The target is the IIA component of a glucose-subfamily PTS system from Enterococcus.

Target sequence: MFHFFKKKNIEIYSPVKGEVIELAEVNDPVFSQKMMGEGFAVIPSDSIVYSPVAGTIKSIFPTNHAISIHSSHGLDVLLHVGIDTVTLKGKGLYPKVTVGQKVAIDDELLTMDVQYLKEQEKENTIIVVFPEVKDKSYSIFTGFKEPGEKVMAIQ

Starting nanobody, numbered sequentially along the chain: EVQLVESGGGVVQPGGSLRLSCAASGSISGINMVAWYRQAPGKQRELVALIFIGFGAGSADSVKGRFTISRVNAKDTVYLQMNSLRPEDTALYYCYMQQANREPANDYWGQGTLVTVSS

Predicted complex (target, then binder):
């Protein structure tokens, strides 16, 4: 009889170069109080945002500030760009994907005009949440990450 | 100007249920988020439940598993199903809708509907 000491975890990767922080540190109660589920955030050092999972693009919000993905593991993922960025009406946020498109880890999802966001006094924090992960075990690996580095493991 | 009108509040015993409704007096295009807030006497207004349009819904831990927000897309009508009510749920409940396709974006608030949970 062979052994199984660990079931396969769902691995989630950093969508952007920057500092991975816990949701509690996000300056938005919807996310910091985990109303949309567990997850993490990244304070970005770069303007290119990549997919944190393999999956299919489920929706792109009309103002480009959020993208939802149905992951290949069956979890829905919300990637939210910035804080209060809905008020930009899509300016400064440029999707590289379309609804129904299949994406892999490190496929580009969108680019940010970081200077424009700064001029509009918007935090550009990238928020990744999983509405279905409220009662599951998971790990978050904080600190500086490159895109494609593991940030979260969901059991 | 478009107005949000809540209804369905009232007096109910602990463990009971109520369903709140929120209707807009006209069409609101480009809604990004709909939500219910509540304010108990002497407390600050707090977010209870929300829907990000096109993605999904969330709720505060204090009401998780008891309250469900829903929306009828074609009519801009939002509901809050409130089950297993407790005295601490007593509050004035407000409907909120965020319109994102204008500059500046608009926030729409209802006048509130009172929910009283008491034996």
């Amino acid at each position: 009889m062979f052994h199984f000491f660990k079931k396969k975890n769902i691995e989630i990767y950093s969508p952007v170069k920057g500092e991975v922080i816990e949701l509690a540190e996000v300056n938005d109660p919807v996310f910091s109080q985990k109303m949309m589920g567990e997850g993490f955030a990244v304070i970005p050092s770069d303007s290119i945002v990549y997919s944190p999972v393999a999956g299919t693009i489920k929706s792109i919000f009309p103002t480009n500030h959020a993208i939802s993905i149905h992951s290949s593991h069956g979890l829905d993922v919300l990637l939210h760009v910035g804080i209060d960025t809905v008020t930009l009406k899509g300016k400064g946020l440029y999707p590289k994907v379309t609804v129904g498109q299949k994406v892999a880890i490190d496929d580009e999802l969108l680019t940010m005009d970081v200077q424009y966001l700064k001029e509009q006094e918007k935090e550009n924090t990238i928020i990744v949440v999983f509405p279905e992960v409220k009662d599951k075990s998971y790990s978050i690996f904080t600190g500086f990450k490159e895109p494609g580095e593991k940030v979260m493991a969901i059991q | 100007e478009v107005q949000l009108v809540e209804s369905g509040g009232g007096v109910v015993q602990p463990g009971g249920s109520l369903r709140l409704s929120c209707a807009a007096s006209g069409s609101i295009s480009g809604i990004n988020m709909v939500a219910w807030y509540r304010q108990a006497p002497g407390k600050q207004r707090e977010l209870v439940a929300l829907i990000f349009i096109g993605f999904g819904a969330g709720s505060a831990d204090s009401v998780k598993g008891r309250f469900t927000i829903s929306r009828v897309n074609a009519k801009d009508t939002v509901y809050l199903q409130m089950n297993s009510l407790r005295p601490e749920d007593t509050a004035l409940y407000y409907c909120y809708m965020q319109q994102a396709n204008r500059e500046p974006a608009n926030d729409y608030w209802g006048q509130g509907t009172l929910v009283t949970v008491s034996s």

All structures and binding outcomes described here are computed predictions rather than laboratory measurements.

The first mutant carries N101S in the binder's CDR3, where the asparagine only grazes target K89. The edit is predicted to boost binding, and this mutant becomes the baseline. Serine lightly touches target T63 and K89, so a smaller side chain may fit this edge more easily, although such faint contacts explain little.

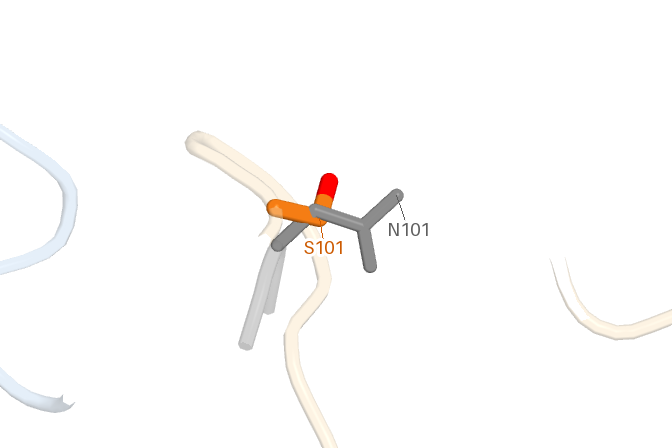
N101S, with the old side chain gray and the new one orange; target residues, blue in close-ups, are too distant to appear here. Here and below, any dashes link polar atoms that lie close in one sampled model; the discussion ignores those that don't recur across predictions.

In CDR2, F55W enlarges a ring that rests against target F61, S68 and L78. The mutant ranks about level with the baseline and is set aside. Tryptophan keeps those contacts and also reaches target D76, V77 and P131, but covering more surface apparently brings no net benefit.

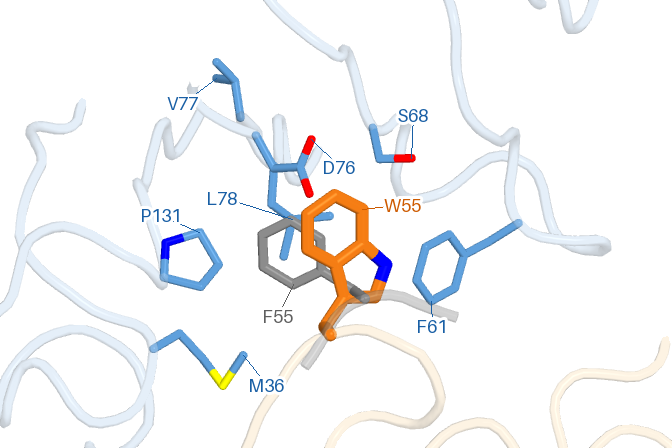
F55W among target M36, F61, S68, D76, V77, L78 and P131.

G58S gives a side chain to a CDR2 glycine that brushes target M35. It underperforms in silico. Serine packs against that methionine and hydrogen-bonds to its backbone, but binder F52 loses its contact with target V30. Making room for serine may shift the loop at the expense of packing elsewhere.

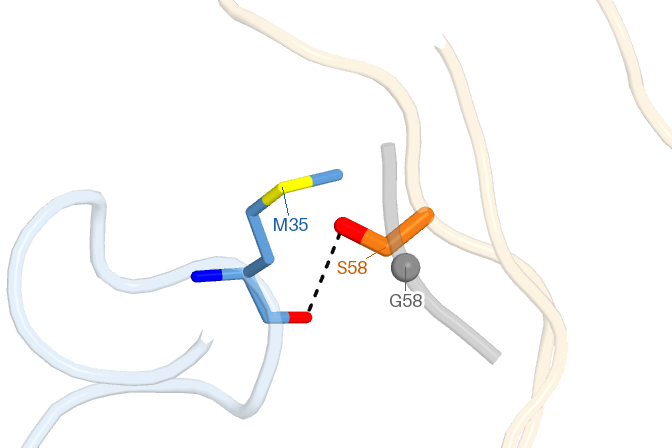
G58S beside target M35.

A100V and E103V come together in CDR3, where the alanine skims target P62, T63 and V86 and the glutamate just reaches target K89. This mutant ranks worse. It has no reliable modelled pose, and the effect of a branched side chain at 100 cannot be separated from that of removing the charge at 103.

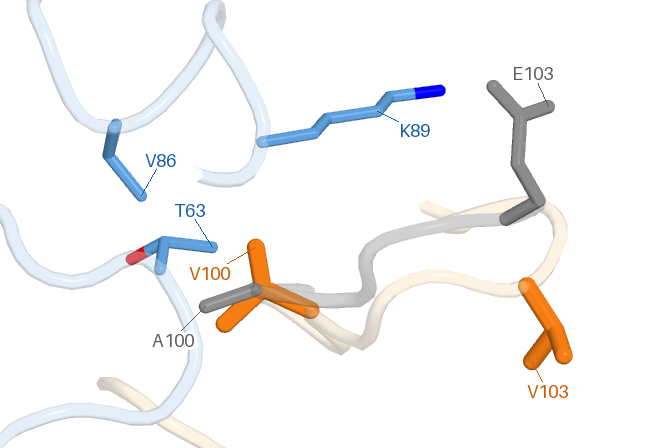
A100V and E103V with target T63, V86 and K89.

G54P puts a rigid proline in place of a CDR2 glycine that lightly touches target K58. Predicted binding is essentially unchanged, and glycine stays. Proline makes no consistent contact with the target, which suggests that the loop tolerates the constraint without profiting from it.

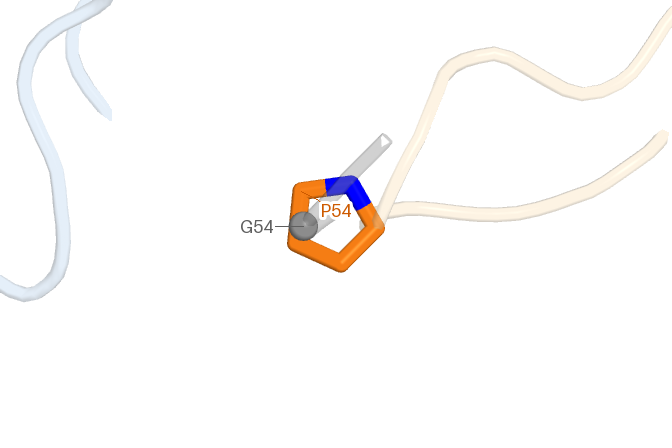
G54P, with no target residue near enough to draw.

G58M places a long, flexible side chain on the CDR2 glycine next to target M35. The mutant comes out far behind in the prediction. No dependable pose emerges, perhaps because methionine needs much more room than this position offers.

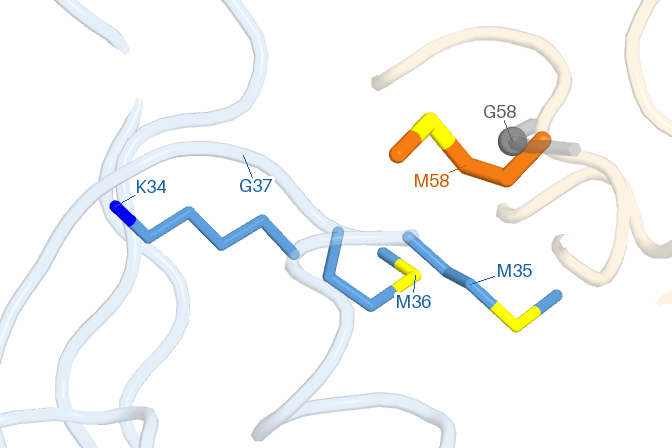
G58M with target K34, M35, M36 and G37.

S101V and A105Y alter the CDR3 serine that grazes target T63 and K89 and an alanine that also grazes K89. The result is roughly a tie, so neither edit is kept. Valine retains the serine's light contacts, tyrosine lies against target T87 and K89, and binder E103 now packs against that lysine too. These added contacts seem to offer little, unless the two edits offset each other.

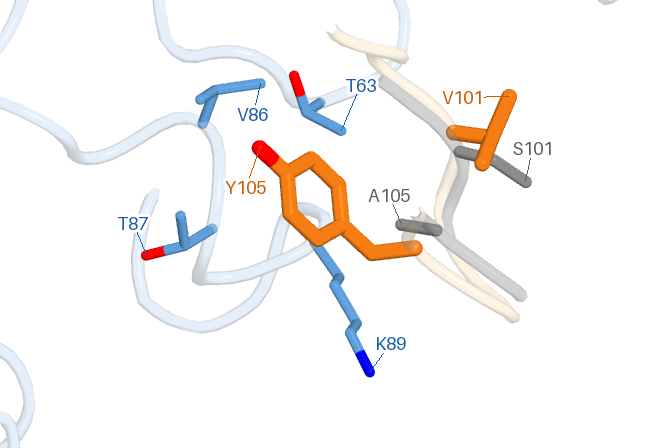
S101V and A105Y with target T63, V86, T87 and K89.

F52D exchanges a CDR2 phenylalanine, nestled against target V30, F31 and M36, for aspartate. It is predicted to diminish binding sharply. The binder can no longer be placed with confidence, probably because a charged carboxylate would have to shed water against a nonpolar patch that offers nothing in return.

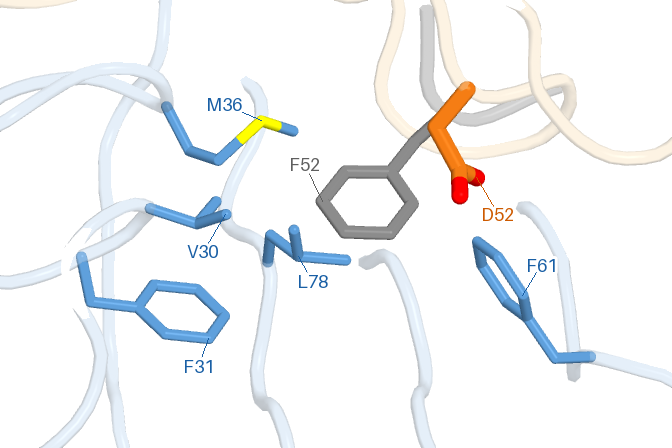
F52D with target V30, F31, M36, F61 and L78.

With F55T, a small polar residue replaces the CDR2 ring that contacts target F61, S68 and L78. The mutant ranks worse than the baseline. Its pose is uncertain, but threonine is plausibly too short and too polar to cover this largely hydrophobic surface.

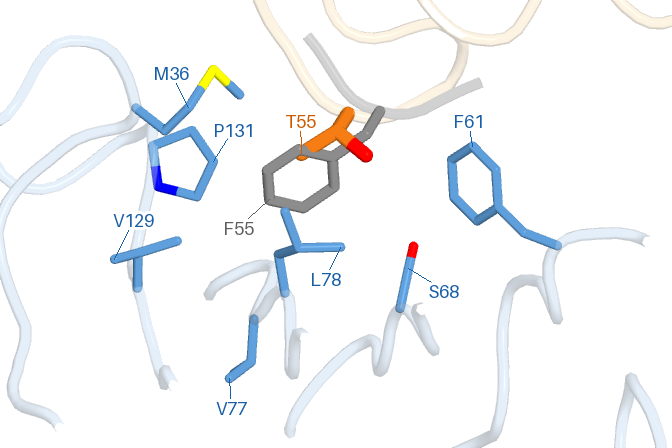
F55T with target M36, F61, S68, V77, L78, V129 and P131.

S59D and S101D introduce negative charges at two binder serines, one in CDR2 brushing target M35 and one in CDR3 brushing target T63 and K89. Together they underperform in silico. Binder D59 keeps its faint contact, while D101 finds no stable partner despite the nearby lysine. The cost of partly burying an unpaired charge could be responsible at either site.

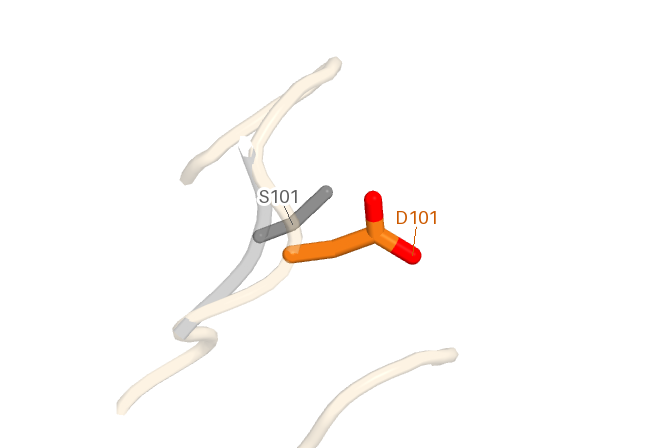
S101D, with no target residue close enough to show.

F55H offers a different aromatic ring at the CDR2 position facing target F61, S68 and L78. It comes out behind in the prediction. Histidine touches the same residues, so the difference probably lies in chemistry: its smaller, more polar ring buries less hydrophobic surface.

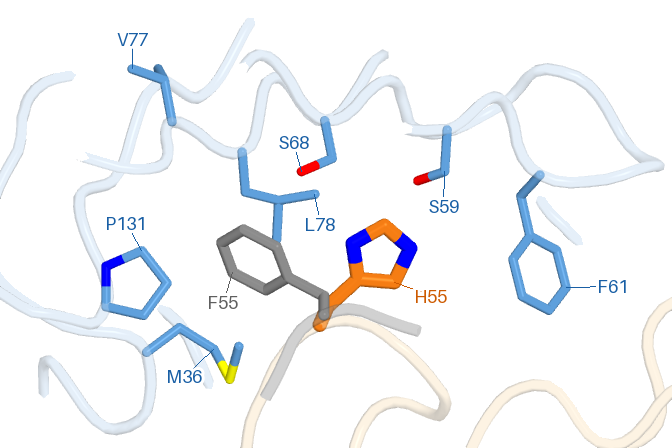
F55H with target M36, S59, F61, S68, V77, L78 and P131.

G58V substitutes a branched residue for the CDR2 glycine that skims target M35. This mutant ranks far worse, and it yields no trustworthy pose. With serine unfavorable and both methionine and valine much more so, the position appears to need either the small size of glycine or its backbone freedom.

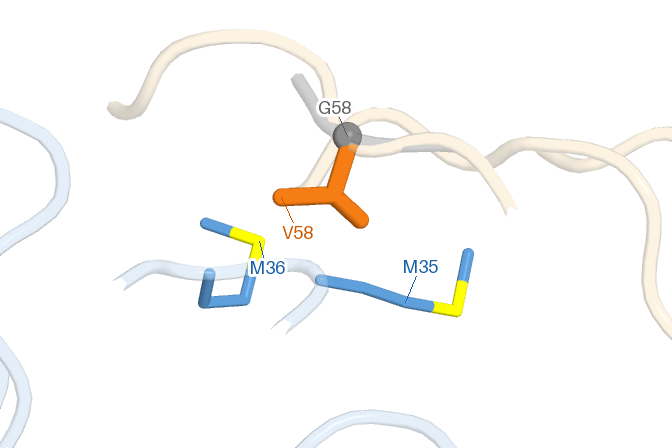
G58V laid onto the baseline's pose, with target M35 and M36.

A57K lengthens and charges a CDR2 residue in slight contact with target M35 and M36. The prediction hardly moves, and alanine is retained. Lysine makes the same glancing contacts, possibly with its charged tip directed toward solvent.

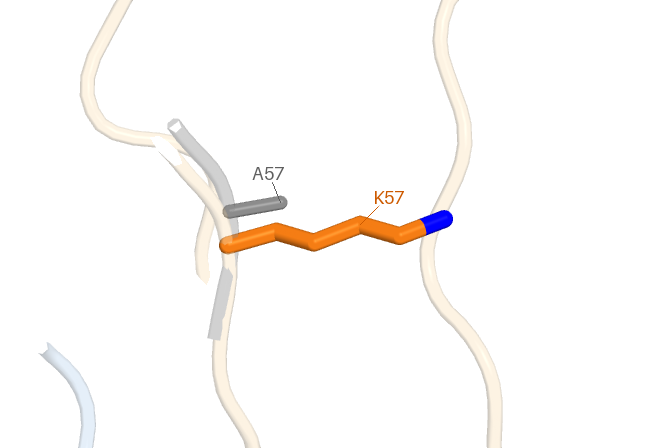
A57K, with no target residue within drawing distance.

S101T adds a methyl group to the CDR3 serine at the fringe of target T63 and K89. Mutant and baseline perform alike in silico, so serine remains. Threonine touches both residues just as lightly, suggesting that either small, neutral side chain suits the site.

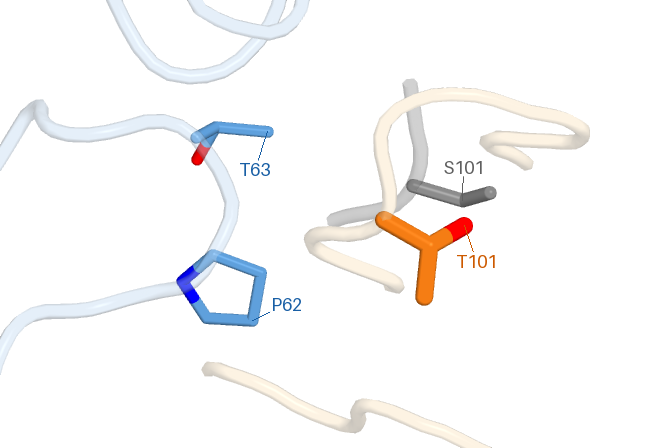
S101T beside target P62 and T63.

F52I and G56S both change CDR2, where the phenylalanine packs against target V30, F31 and M36 and the glycine grazes M36. The pair outperforms the baseline in silico and is carried forward with N101S. Isoleucine settles against target M36 and F61, and serine against target P131. Binder L50 also gains packing with target M36, as does binder F55 with target D76. The loop may seat better while staying hydrophobic at 52, but neither edit can be credited alone.

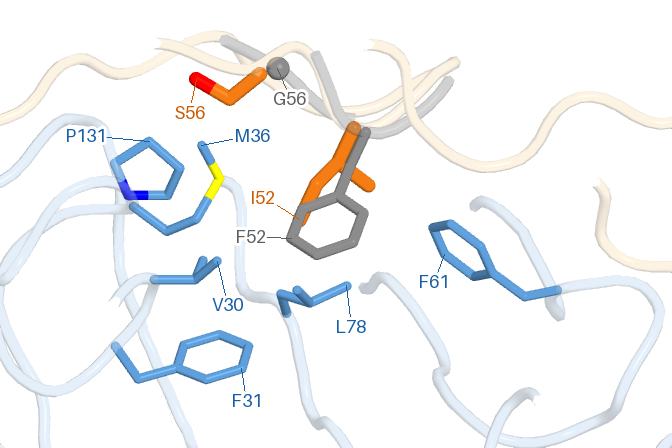
F52I and G56S with target V30, F31, M36, F61, L78 and P131.

F55W is tried on this new baseline, in which the CDR2 phenylalanine contacts target M36, S68, D76, V77, L78 and P131. Here it is predicted to diminish binding. Tryptophan loses target M36 and reaches nothing new. Phenylalanine seems to fill the site already, which would explain why an edit that is neutral in one background is costly in another.

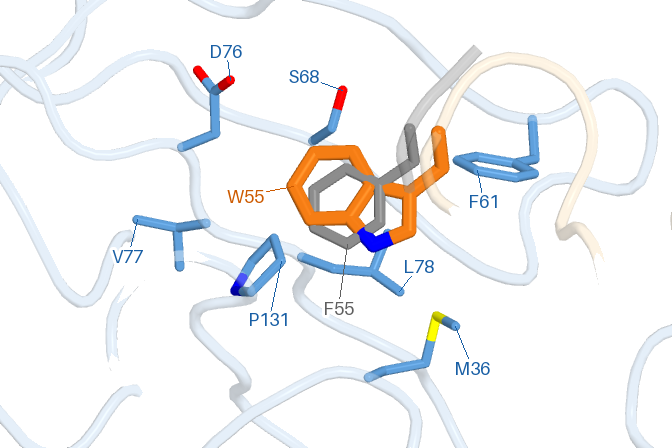
F55W in the updated baseline, with target M36, F61, S68, D76, V77, L78 and P131.

A57Y and A100S replace a CDR2 alanine that brushes target M35 and M36 and a CDR3 alanine that brushes target P62, T63 and V86. The mutant falls far behind in the prediction, with no well-defined pose. Tyrosine might crowd the methionines, or a hydroxyl might sit poorly beside the valine, but the cause is unresolved.

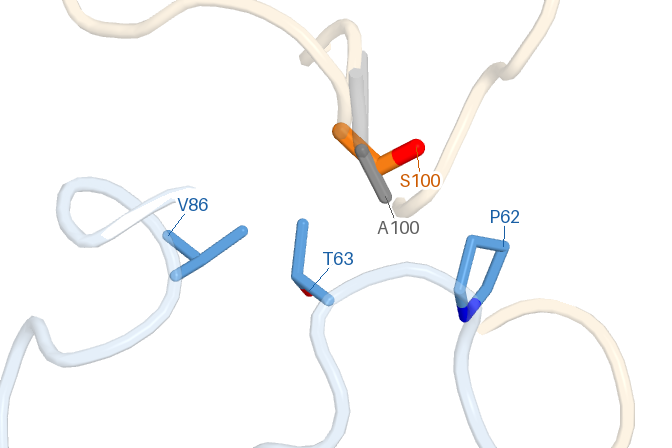
A100S with target P62, T63 and V86.

P104A removes a CDR3 proline that makes only marginal contact with target K89. The edit is predicted to boost binding greatly and is kept. Alanine itself still only grazes the lysine, but binder A100 now packs against target V86 and binder A105 against target K89, while binder F55 loses its contact with target D76. Releasing the proline's backbone constraint likely lets neighboring residues settle onto the target.

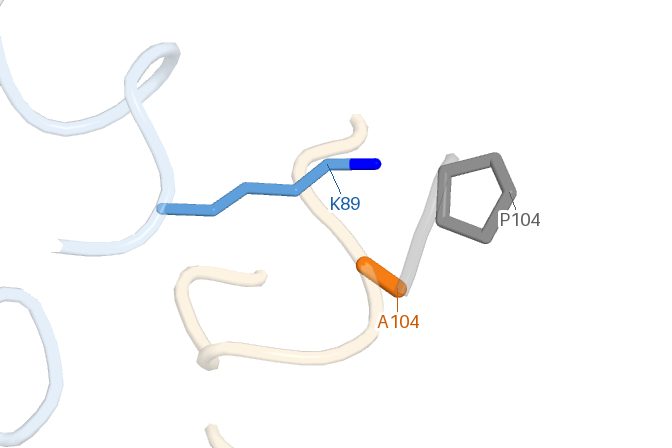
P104A beside target K89.

The best design overall combines F52I, G56S, N101S and P104A. It ranks far better than the starting nanobody, and its interface is predicted with confidence.

Final sequence: EVQLVESGGGVVQPGGSLRLSCAASGSISGINMVAWYRQAPGKQRELVALIIIGFSAGSADSVKGRFTISRVNAKDTVYLQMNSLRPEDTALYYCYMQQASREAANDYWGQGTLVTVSS

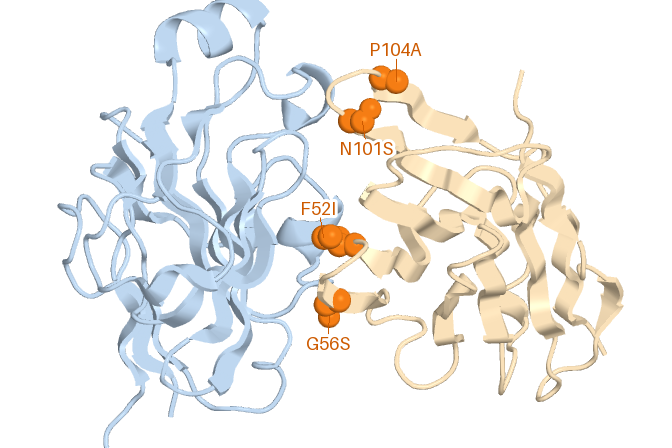
The final complex, with the target pale blue, the binder pale orange and side chains that differ from the start as orange spheres.

Against this target, the predictions favor a mainly hydrophobic interface centered on CDR2. Binder L47 in the framework and L50 in CDR2 cover target V30 and M35, with L50 also reaching target M36 and framework A60 meeting target M35, although no mutant tests these binder positions. Binder position 52 suits a nonpolar side chain, best seen as isoleucine against target M36 and F61, paired with serine at 56 against target P131. At binder position 55, phenylalanine is the preferred fit to target M36, S68, V77, L78 and P131, and binder position 58 is best left as glycine.

In CDR3, the predictions favor small, neutral residues: alanines at 100 and 105 to meet target V86 and K89, serine or threonine at 101, and alanine over proline at 104. They disfavor aspartate at binder position 52, smaller polar residues or tryptophan at 55, and every side chain tried at 58. Paired edits that replace binder A100 or put aspartates at 59 and 101 also rank worse. Extra contacts alone do not reliably improve predicted binding, which seems to depend more on how well each loop sits as a whole.